# Mutating an antibody Fv against a Cetobacterium HMA domain

The target was a heavy-metal-associated (HMA) domain-containing protein from Cetobacterium, and the sequence used may represent just one domain of it. The binding site spanned strands, helices and loops, mixing exposed hydrophobic side chains with many charged ones.

Target sequence: MKKTIWIKNFVSRENADNIKSVFTDIKEVDSITVDYDARTVVLKTSEVFSDAKIRELFKRANSTYEILKIE

Starting Fv: VH: QVQLQQPGTDLVKPGASVKLSCKASGYIDTYIFFHWVKQRPGQGLEWIGNIHLGNGVINQNEKFKNKATLTVDKSSSTAYMHLSSLTSEDSAVYYCAILQEGSEYWGQGTTLTVSS VL: DIVMTQSQKFMSTSVGDRVSVTCKASQNIKKFVAWYQQKPGQSPKALIYSASHRFSGVPDRFTGSGSGTDFTLTISDVQSEDLTEYFCEQYYAYPLTFGGGTKLEIK

Structure prediction before any mutation:
């Protein structure tokens, strides 16, 4: 599964590292890539993640990124 | 379905304070930011700031730093904005808004009137 | 603060026409622009994010374009319900700022 997470506010490196750490601890996560210029987070997984699960993981990372859309 | 409930009107005297509320109902994820926006007639829209429901992180327009204080109650999914030292310049419609599940939800706004 | 300028306060159009609302930023804001519609007595409704992407449920006749400083909301096949006010918003930097608005009126 591939999801693109569009971020409204600027993408800090510290916040990105926290998000990456939380997601990479999950075995079903194949990759997570932050594009600072586009303000996107691309998530690839071996199984379907619901939008609610993605938001819960952002919360676990204590993220300050405001999610515009997950697609 | 998500709805943001705001009181329709509030009438206050100059120099007083007021606490405006925005209650989110329906399925609400705690990973959301409540935005507050001021609209005066003929002045357009002004962003006041936002606050994260889940962790309380605030981003605020410096113009409103000494006017508005943002708080949340996580258990009731309610955001609050405290406006202090009210003047006629504070008379406006105040909206709250959130982004969830690919949609942007707005309250109907509170019309604040500051007059003697 | 980044100033968003909508130079046309009023624009005249007819149902079925194609109209373009413009917005200019005081600095390069890449593609971090949203567009809103607001009907009298109602709260704003989000139409476009990232300059060109529609929010869910927004009709295809609404398209956004531009990058850098110059941005356009185009409405093709204008409907009677589209004859209302439109605002741009930049979200490149805090504070978030809005354009002054453009009202579409019947010709």

Every structure and effect described here was computed rather than measured. Binder residues are labelled HC (heavy chain) or LC (light chain), and unlabelled residues belong to the target. Numbering is sequential along each chain, not by an antibody scheme.

In the starting model, the HC covered the target's Arg55, Lys59 and the stretch from Ser63 to Leu68. The LC met Trp6, Lys8, Asp37 to Arg39, and Leu68, Lys69 and Glu71. Each mutant was made from the best design so far, called the reference, and compared with it.

## HC Asp29Glu/LC Tyr91Asp

This mutant's predicted binding was far weaker than that of the reference. HC Asp29 in CDR-H1 had formed a salt bridge with Arg55. LC Tyr91 in CDR-L3 had packed against Lys8 and Leu68, with its backbone hydrogen-bonded to Arg39. The mutant could not be placed reliably, so its contacts were unknown. Glutamate preserved the HC charge, which made the loss of the LC ring beside Leu68 the likelier culprit.

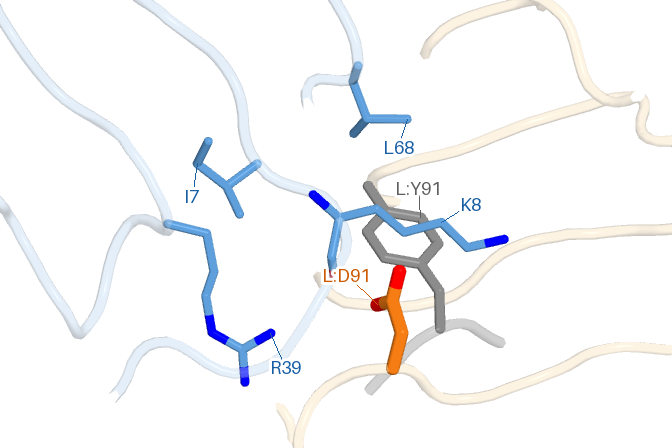
LC Tyr91Asp is shown with the old side chain in gray, the new one in orange, and the target's Lys8, Arg39 and Leu68 in blue. Here and below, any dashes link polar atoms that lie close in one sampled model; the discussion ignores those that don't recur across predictions.

## LC Tyr49Asp/LC Ser50Met/LC His53Ile

For this mutant, the modelled association was disfavored relative to the reference. Framework residue LC Tyr49 and CDR-L2 residues LC Ser50 and LC His53 had all rested against Trp6. The tyrosine had also packed against Lys69 and hydrogen-bonded to Glu71. No dependable complex emerged, but a short carboxylate plausibly covered the indole poorly and could have repelled Glu71.

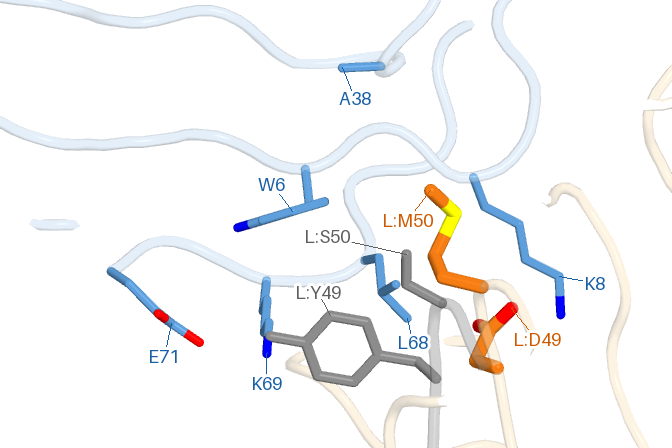
LC Tyr49Asp and LC Ser50Met are shown near the target's Trp6, Lys69 and Glu71.

## HC Phe33Asn/HC Ser103Glu/LC Tyr92Gly

These mutations were expected to lower affinity sharply. HC Phe33 in CDR-H1 had lain across Thr64, Tyr65 and Glu66, while HC Ser103 in CDR-H3 had no consistent contact. LC Tyr92 in CDR-L3 had bonded to Arg39 through its backbone. Glycine can make that bond too, but may have loosened the loop presenting it. With the binding mode uncertain, no single mutation could be blamed.

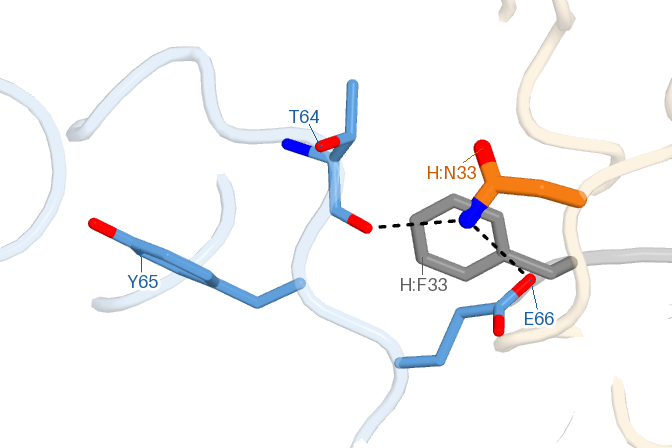
HC Phe33Asn is shown beside the target's Thr64, Tyr65 and Glu66.

## HC Tyr31Asn/LC Tyr91His

Per the model, this pair probably impaired recognition severely. HC Tyr31 in CDR-H1 had packed against Phe58, Lys59, Ser63, Tyr65 and Ile67, hydrogen-bonding to Ser63 and the Tyr65 backbone. Asparagine offered neither that reach nor a charge to complement Lys59. At LC 91, histidine's smaller, more polar ring may have suited Leu68 poorly. The mutant's own contacts could not be established.

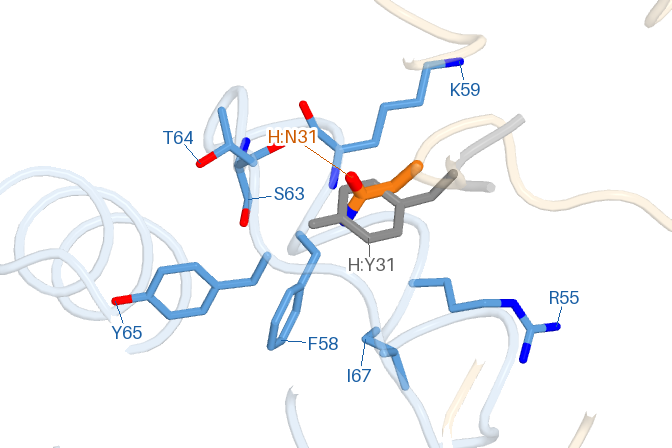
HC Tyr31Asn is overlaid on the reference pose, near the target's Phe58, Lys59, Ser63 and Tyr65.

## HC Gly102Tyr/LC Arg54Lys

With these mutations, the predicted interaction was undermined. HC Gly102 in CDR-H3 had only grazed Leu68 and Lys69. The tyrosine hydrogen-bonded to Asp51 and Arg55 and packed against Lys69 and Ile70, while LC 54 in CDR-L2 stayed marginal to Lys69. However, HC Tyr31 lost its hold on Phe58 and Ser63. The added bulk may have shifted the HC, a reminder that new contacts can cost existing ones.

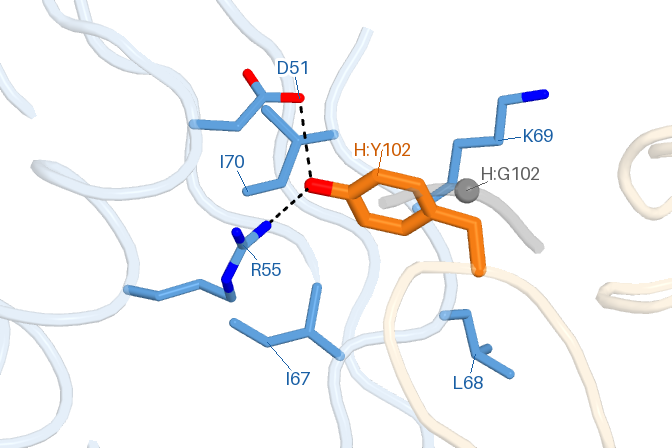
HC Gly102Tyr is shown with the target's Asp51, Arg55, Lys69 and Ile70.

## HC Thr30Ser/LC Tyr49Trp

In predicted binding, this pair was neither a gain nor a loss. Serine kept the hydrogen bond from HC 30, in CDR-H1, to Lys59. LC Trp49 still packed against Trp6 and Lys69, although the bond to Glu71 disappeared and LC Ser50 no longer lay against Trp6. This suggested that the ring at LC 49 mattered more than its hydroxyl.

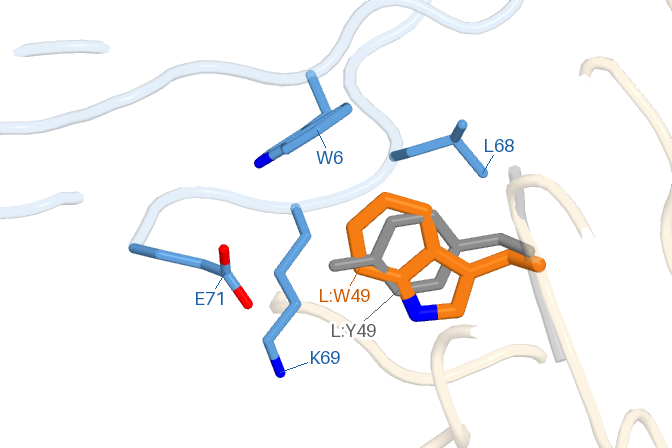
LC Tyr49Trp is shown with the target's Trp6, Lys69 and Glu71.

## HC Phe33Trp/LC Ser56Met/LC Tyr91Leu

This mutant's computed binding was much weaker than the reference's, and no trustworthy arrangement was found. LC Ser56 in CDR-L2 had only brushed Lys69. Tryptophan at HC 33 may have crowded Thr64 and Glu66. Leucine kept LC 91 hydrophobic, but perhaps could not span Lys8 and Leu68 as a flat ring had.

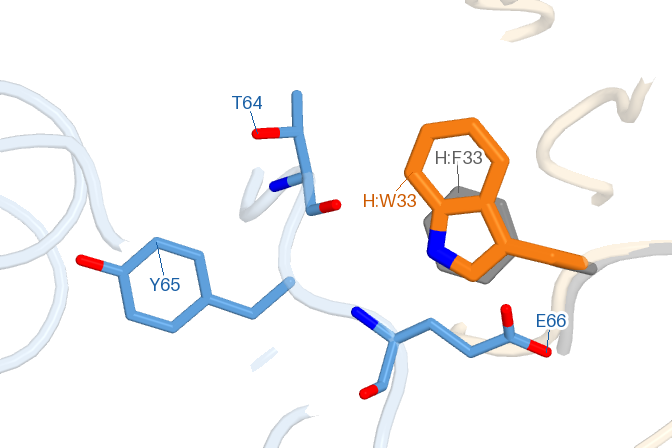
HC Phe33Trp is overlaid on the reference pose, beside the target's Thr64, Tyr65 and Glu66.

## HC Tyr31Asp/HC Phe33Asn/LC Phe32His

Here the predicted association was strongly disfavored relative to the reference. CDR-H1 gave up both rings that had lain against Tyr65, and LC Phe32 in CDR-L1, previously against Ala38 and Arg39, became more polar. The complex was too uncertain to inspect. The combined loss of nonpolar surface may have been too great, but this did not show that each mutation was harmful alone.

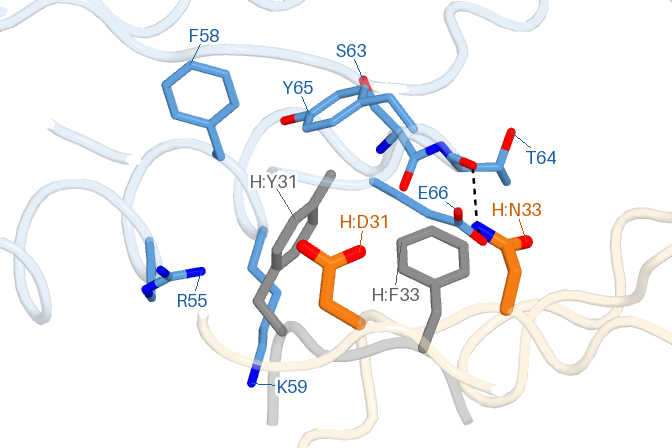
HC Tyr31Asp and HC Phe33Asn are shown near the target's Lys59, Thr64, Tyr65 and Glu66.

## HC Tyr31Asn/HC Phe33Tyr/LC Tyr91Arg

This combination was expected to reduce affinity greatly, and it yielded no credible docking. HC 31 again lost its broad packing, and HC 33 gained a hydroxyl near Thr64 and Glu66. Arginine at LC 91 would have put a positive charge beside Lys8 and Arg39, so repulsion was a reasonable, unproven explanation.

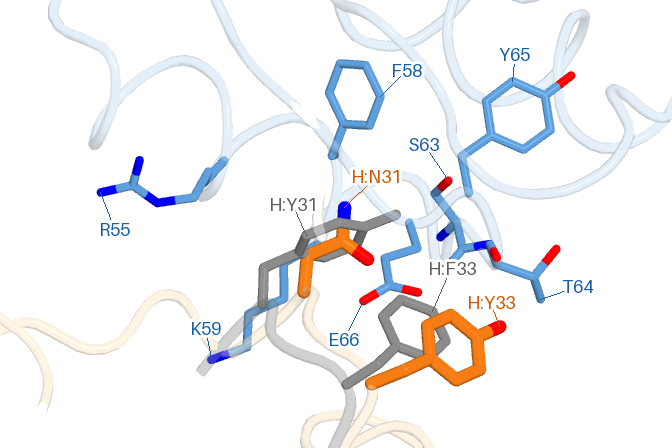
HC Tyr31Asn and HC Phe33Tyr are overlaid on the reference pose, near the target's Lys59, Thr64, Tyr65 and Glu66.

## HC Thr30Pro/HC Phe33Leu/LC Glu89Ile

According to the model, these mutations probably did major damage to recognition. Proline removed the hydroxyl available to Lys59 and may have distorted CDR-H1, while leucine replaced the ring over Thr64 to Glu66. Isoleucine could not keep the salt bridge from LC Glu89, in CDR-L3, to Lys8. Leaving that lysine uncompensated was plausibly costly, though no reliable structure was available to check.

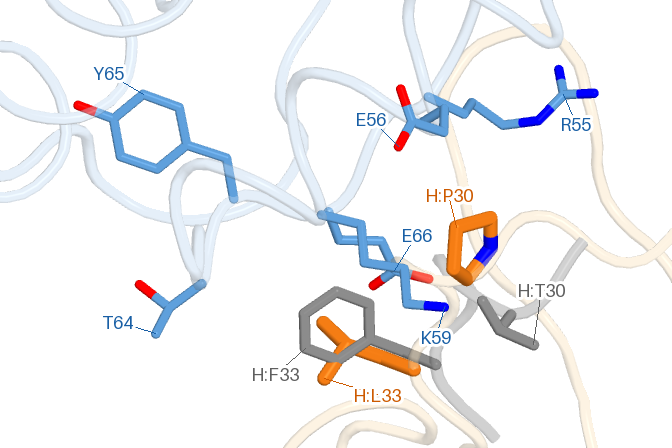
HC Phe33Leu and HC Thr30Pro are overlaid on the reference pose, near the target's Lys59, Thr64 and Glu66.

## HC Tyr31Asp/LC Phe32Leu/LC Tyr49Phe

With these mutations, the modelled interaction was reinforced, and the mutant became the reference. HC Asp31 covered less than tyrosine had, but packed against Lys59 and Tyr65 and hydrogen-bonded to the latter. LC Leu32 kept Arg39 and released Ala38, and the salt bridge from LC Lys30 to Asp37 was lost.

LC Phe49 gave up the Glu71 bond but added Leu68 to its packing against Trp6 and Lys69. LC Phe55 now reached Leu68 too. A fuller hydrophobic cluster and an acid near Lys59 may both have helped. HC Tyr31Asp had also appeared in a much poorer mutant, so its companions evidently mattered.

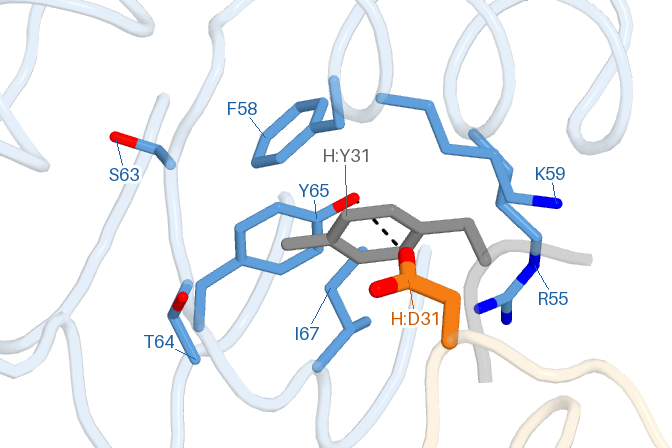
HC Tyr31Asp is shown with the target's Phe58, Lys59, Ser63 and Tyr65.

## HC Asp29Phe/LC Leu96Trp

In predicted binding, this pair was an improvement over the reference, and both mutations were carried forward. HC Asp29, by then salt-bridged to Lys59, gave way to a ring that packed against Arg55. In CDR-L3, LC Leu96 had hardly reached Lys8, whereas tryptophan lay against both Lys8 and Asn9. Aromatic faces suit the long stems and charged tips of lysine and arginine, so either mutation could have contributed.

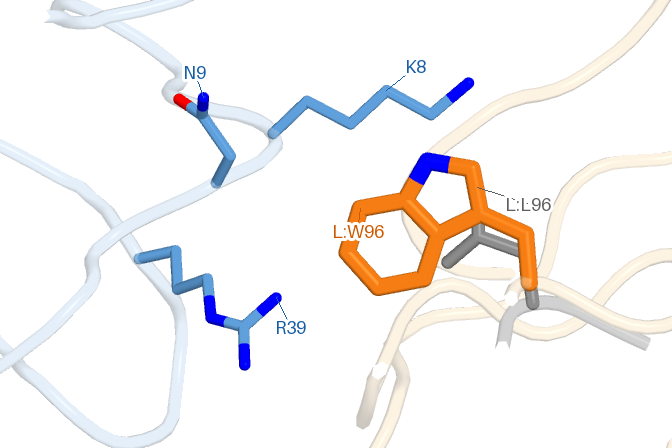
LC Leu96Trp is shown with the target's Lys8, Asn9 and Arg39.

## LC Leu32Pro/LC Tyr91Ile/LC Trp96Tyr

This mutant's modelled binding was far weaker than that of the reference. LC Pro32 still touched Arg39. LC Ile91 kept Lys8 and the backbone bond to Arg39 but lost Leu68, and LC Tyr96 scarcely reached Lys8 or Asn9. Across the interface, HC Phe29, HC Asp31 and HC Asn55 lost contacts with Arg55, Lys59 and Thr64, respectively. Thinner packing around Lys8 may have unsettled the whole Fv.

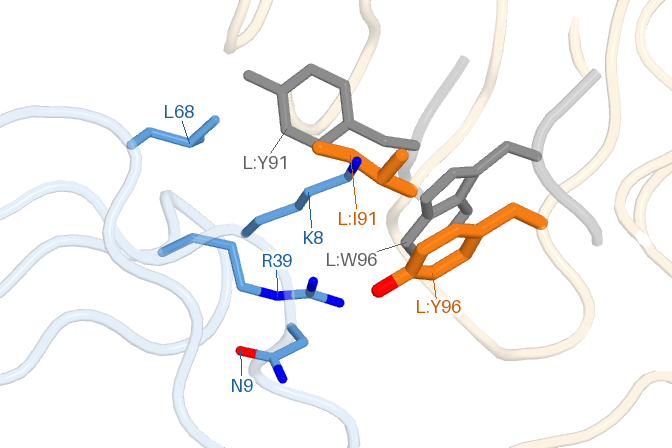
LC Tyr91Ile and LC Trp96Tyr are shown with the target's Lys8, Asn9 and Leu68.

## HC Phe33Asn/LC Tyr91Phe/LC Ala93Ser

For this mutant, the computed association was favored over the reference, which it replaced. LC Phe91 preserved the tyrosine's contacts with Lys8, Leu68 and Arg39, suggesting that the six-membered ring was what counted. LC 93 in CDR-L3 had no stable contact before or after.

HC Asn33 stayed against Glu66 and exchanged packing on Thr64 for a hydrogen bond to its backbone. HC His52 in CDR-H2 gained packing and a hydrogen bond at Ser63, while HC Asn55 released Thr64. At Arg55, HC Glu101 gained packing and HC Phe29 lost it. Asparagine had accompanied large predicted losses earlier, so any benefit from it probably depended on its surroundings.

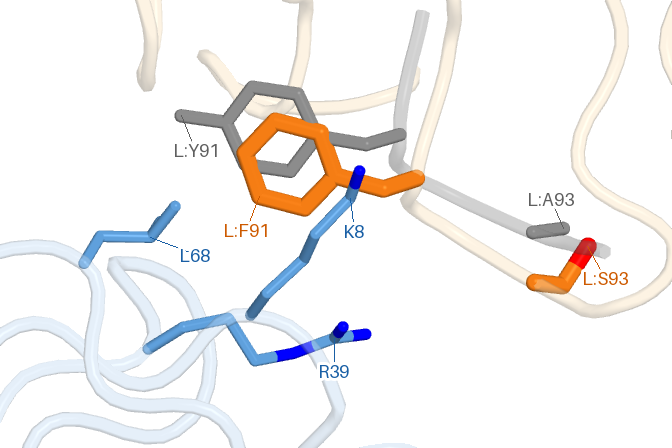
LC Tyr91Phe and LC Ala93Ser are shown with the target's Lys8, Arg39 and Leu68.

## HC His52Ser/LC Lys31Glu

These mutations were expected to leave affinity essentially intact, and the reference was retained. HC His52 had packed against Ser63 and Thr64 and bonded to the Ser63 backbone, whereas serine only skimmed Thr64. LC 31 in CDR-L1 made no lasting contact with either charge. The contacts did not explain the tie, though the histidine may simply have contributed little.

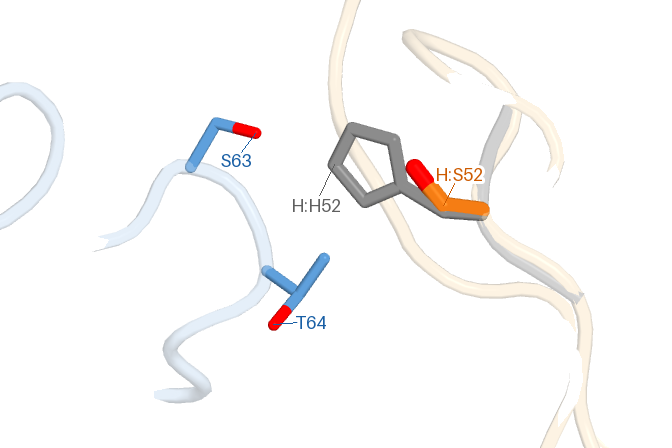
HC His52Ser is shown beside the target's Ser63 and Thr64.

## HC Asp31Asn/HC Glu101Arg/LC Ser50Asp

Per the model, this combination probably impaired recognition badly, and its placement was unreliable. Asparagine removed the charge behind the salt bridge that HC Asp31 now made with Lys59. HC Glu101 in CDR-H3 had rested against Arg55, where another arginine would likely be repelled. LC 50, at the fringe of Trp6, became acidic. Poorer charge matching with the basic helix was a plausible cause.

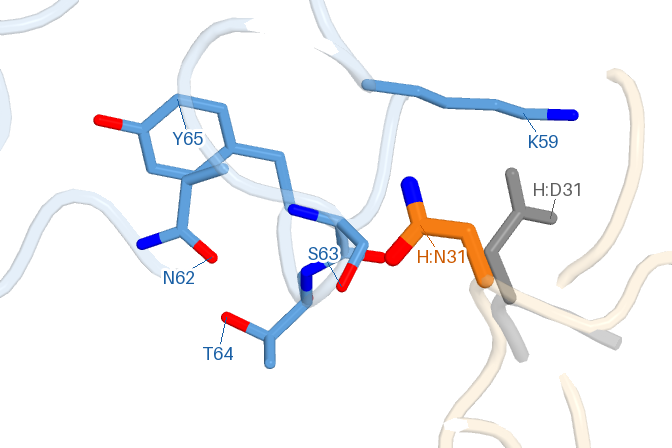
HC Asp31Asn is overlaid on the reference pose, near the target's Lys59, Ser63 and Tyr65.

## The resulting Fv

The best design carried HC Asp29Phe/HC Tyr31Asp/HC Phe33Asn and LC Phe32Leu/LC Tyr49Phe/LC Tyr91Phe/LC Ala93Ser/LC Leu96Trp. It was predicted to bind far better than the starting Fv, with a confidently modelled interface.

Final Fv: VH: QVQLQQPGTDLVKPGASVKLSCKASGYIFTDINFHWVKQRPGQGLEWIGNIHLGNGVINQNEKFKNKATLTVDKSSSTAYMHLSSLTSEDSAVYYCAILQEGSEYWGQGTTLTVSS VL: DIVMTQSQKFMSTSVGDRVSVTCKASQNIKKLVAWYQQKPGQSPKALIFSASHRFSGVPDRFTGSGSGTDFTLTISDVQSEDLTEYFCEQFYSYPWTFGGGTKLEIK

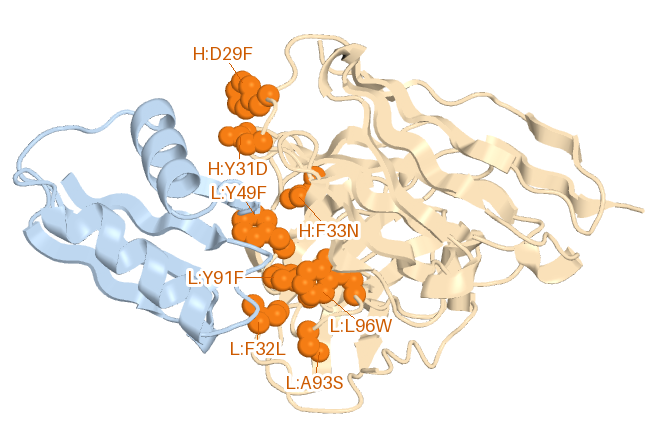
The final complex is shown with the target in pale blue, the binder in pale orange, and side chains that differ from the start as orange spheres.

## What the predictions favored

The predictions favored an aromatic cover over the target's Trp6, Lys8 and Leu68: phenylalanine at LC 49 and LC 91, tryptophan at LC 96, and support from LC His53 and LC Phe55. Lys8 was also paired with LC Glu89 and HC Glu104. Arg39 was held by the backbones of LC 91 and LC 92 and by LC Leu32, while LC Lys30 again met Asp37.

On the HC side, the preferred design set acids against the basic helix, with HC Asp31 at Lys59 and HC Glu101 at Arg55. Polar HC Asn33 and HC His35 hydrogen-bonded to the Thr64 backbone and Glu66, and HC Leu99 packed against Glu66 and Leu68.

The choices to avoid were anything other than phenylalanine or tyrosine among those tried at LC 91, aspartate at LC 49, asparagine at HC 31, bulk at HC 102, and loss of the acids at LC 89 or HC 101. Because every mutant combined mutations, these were inferred tendencies rather than isolated effects.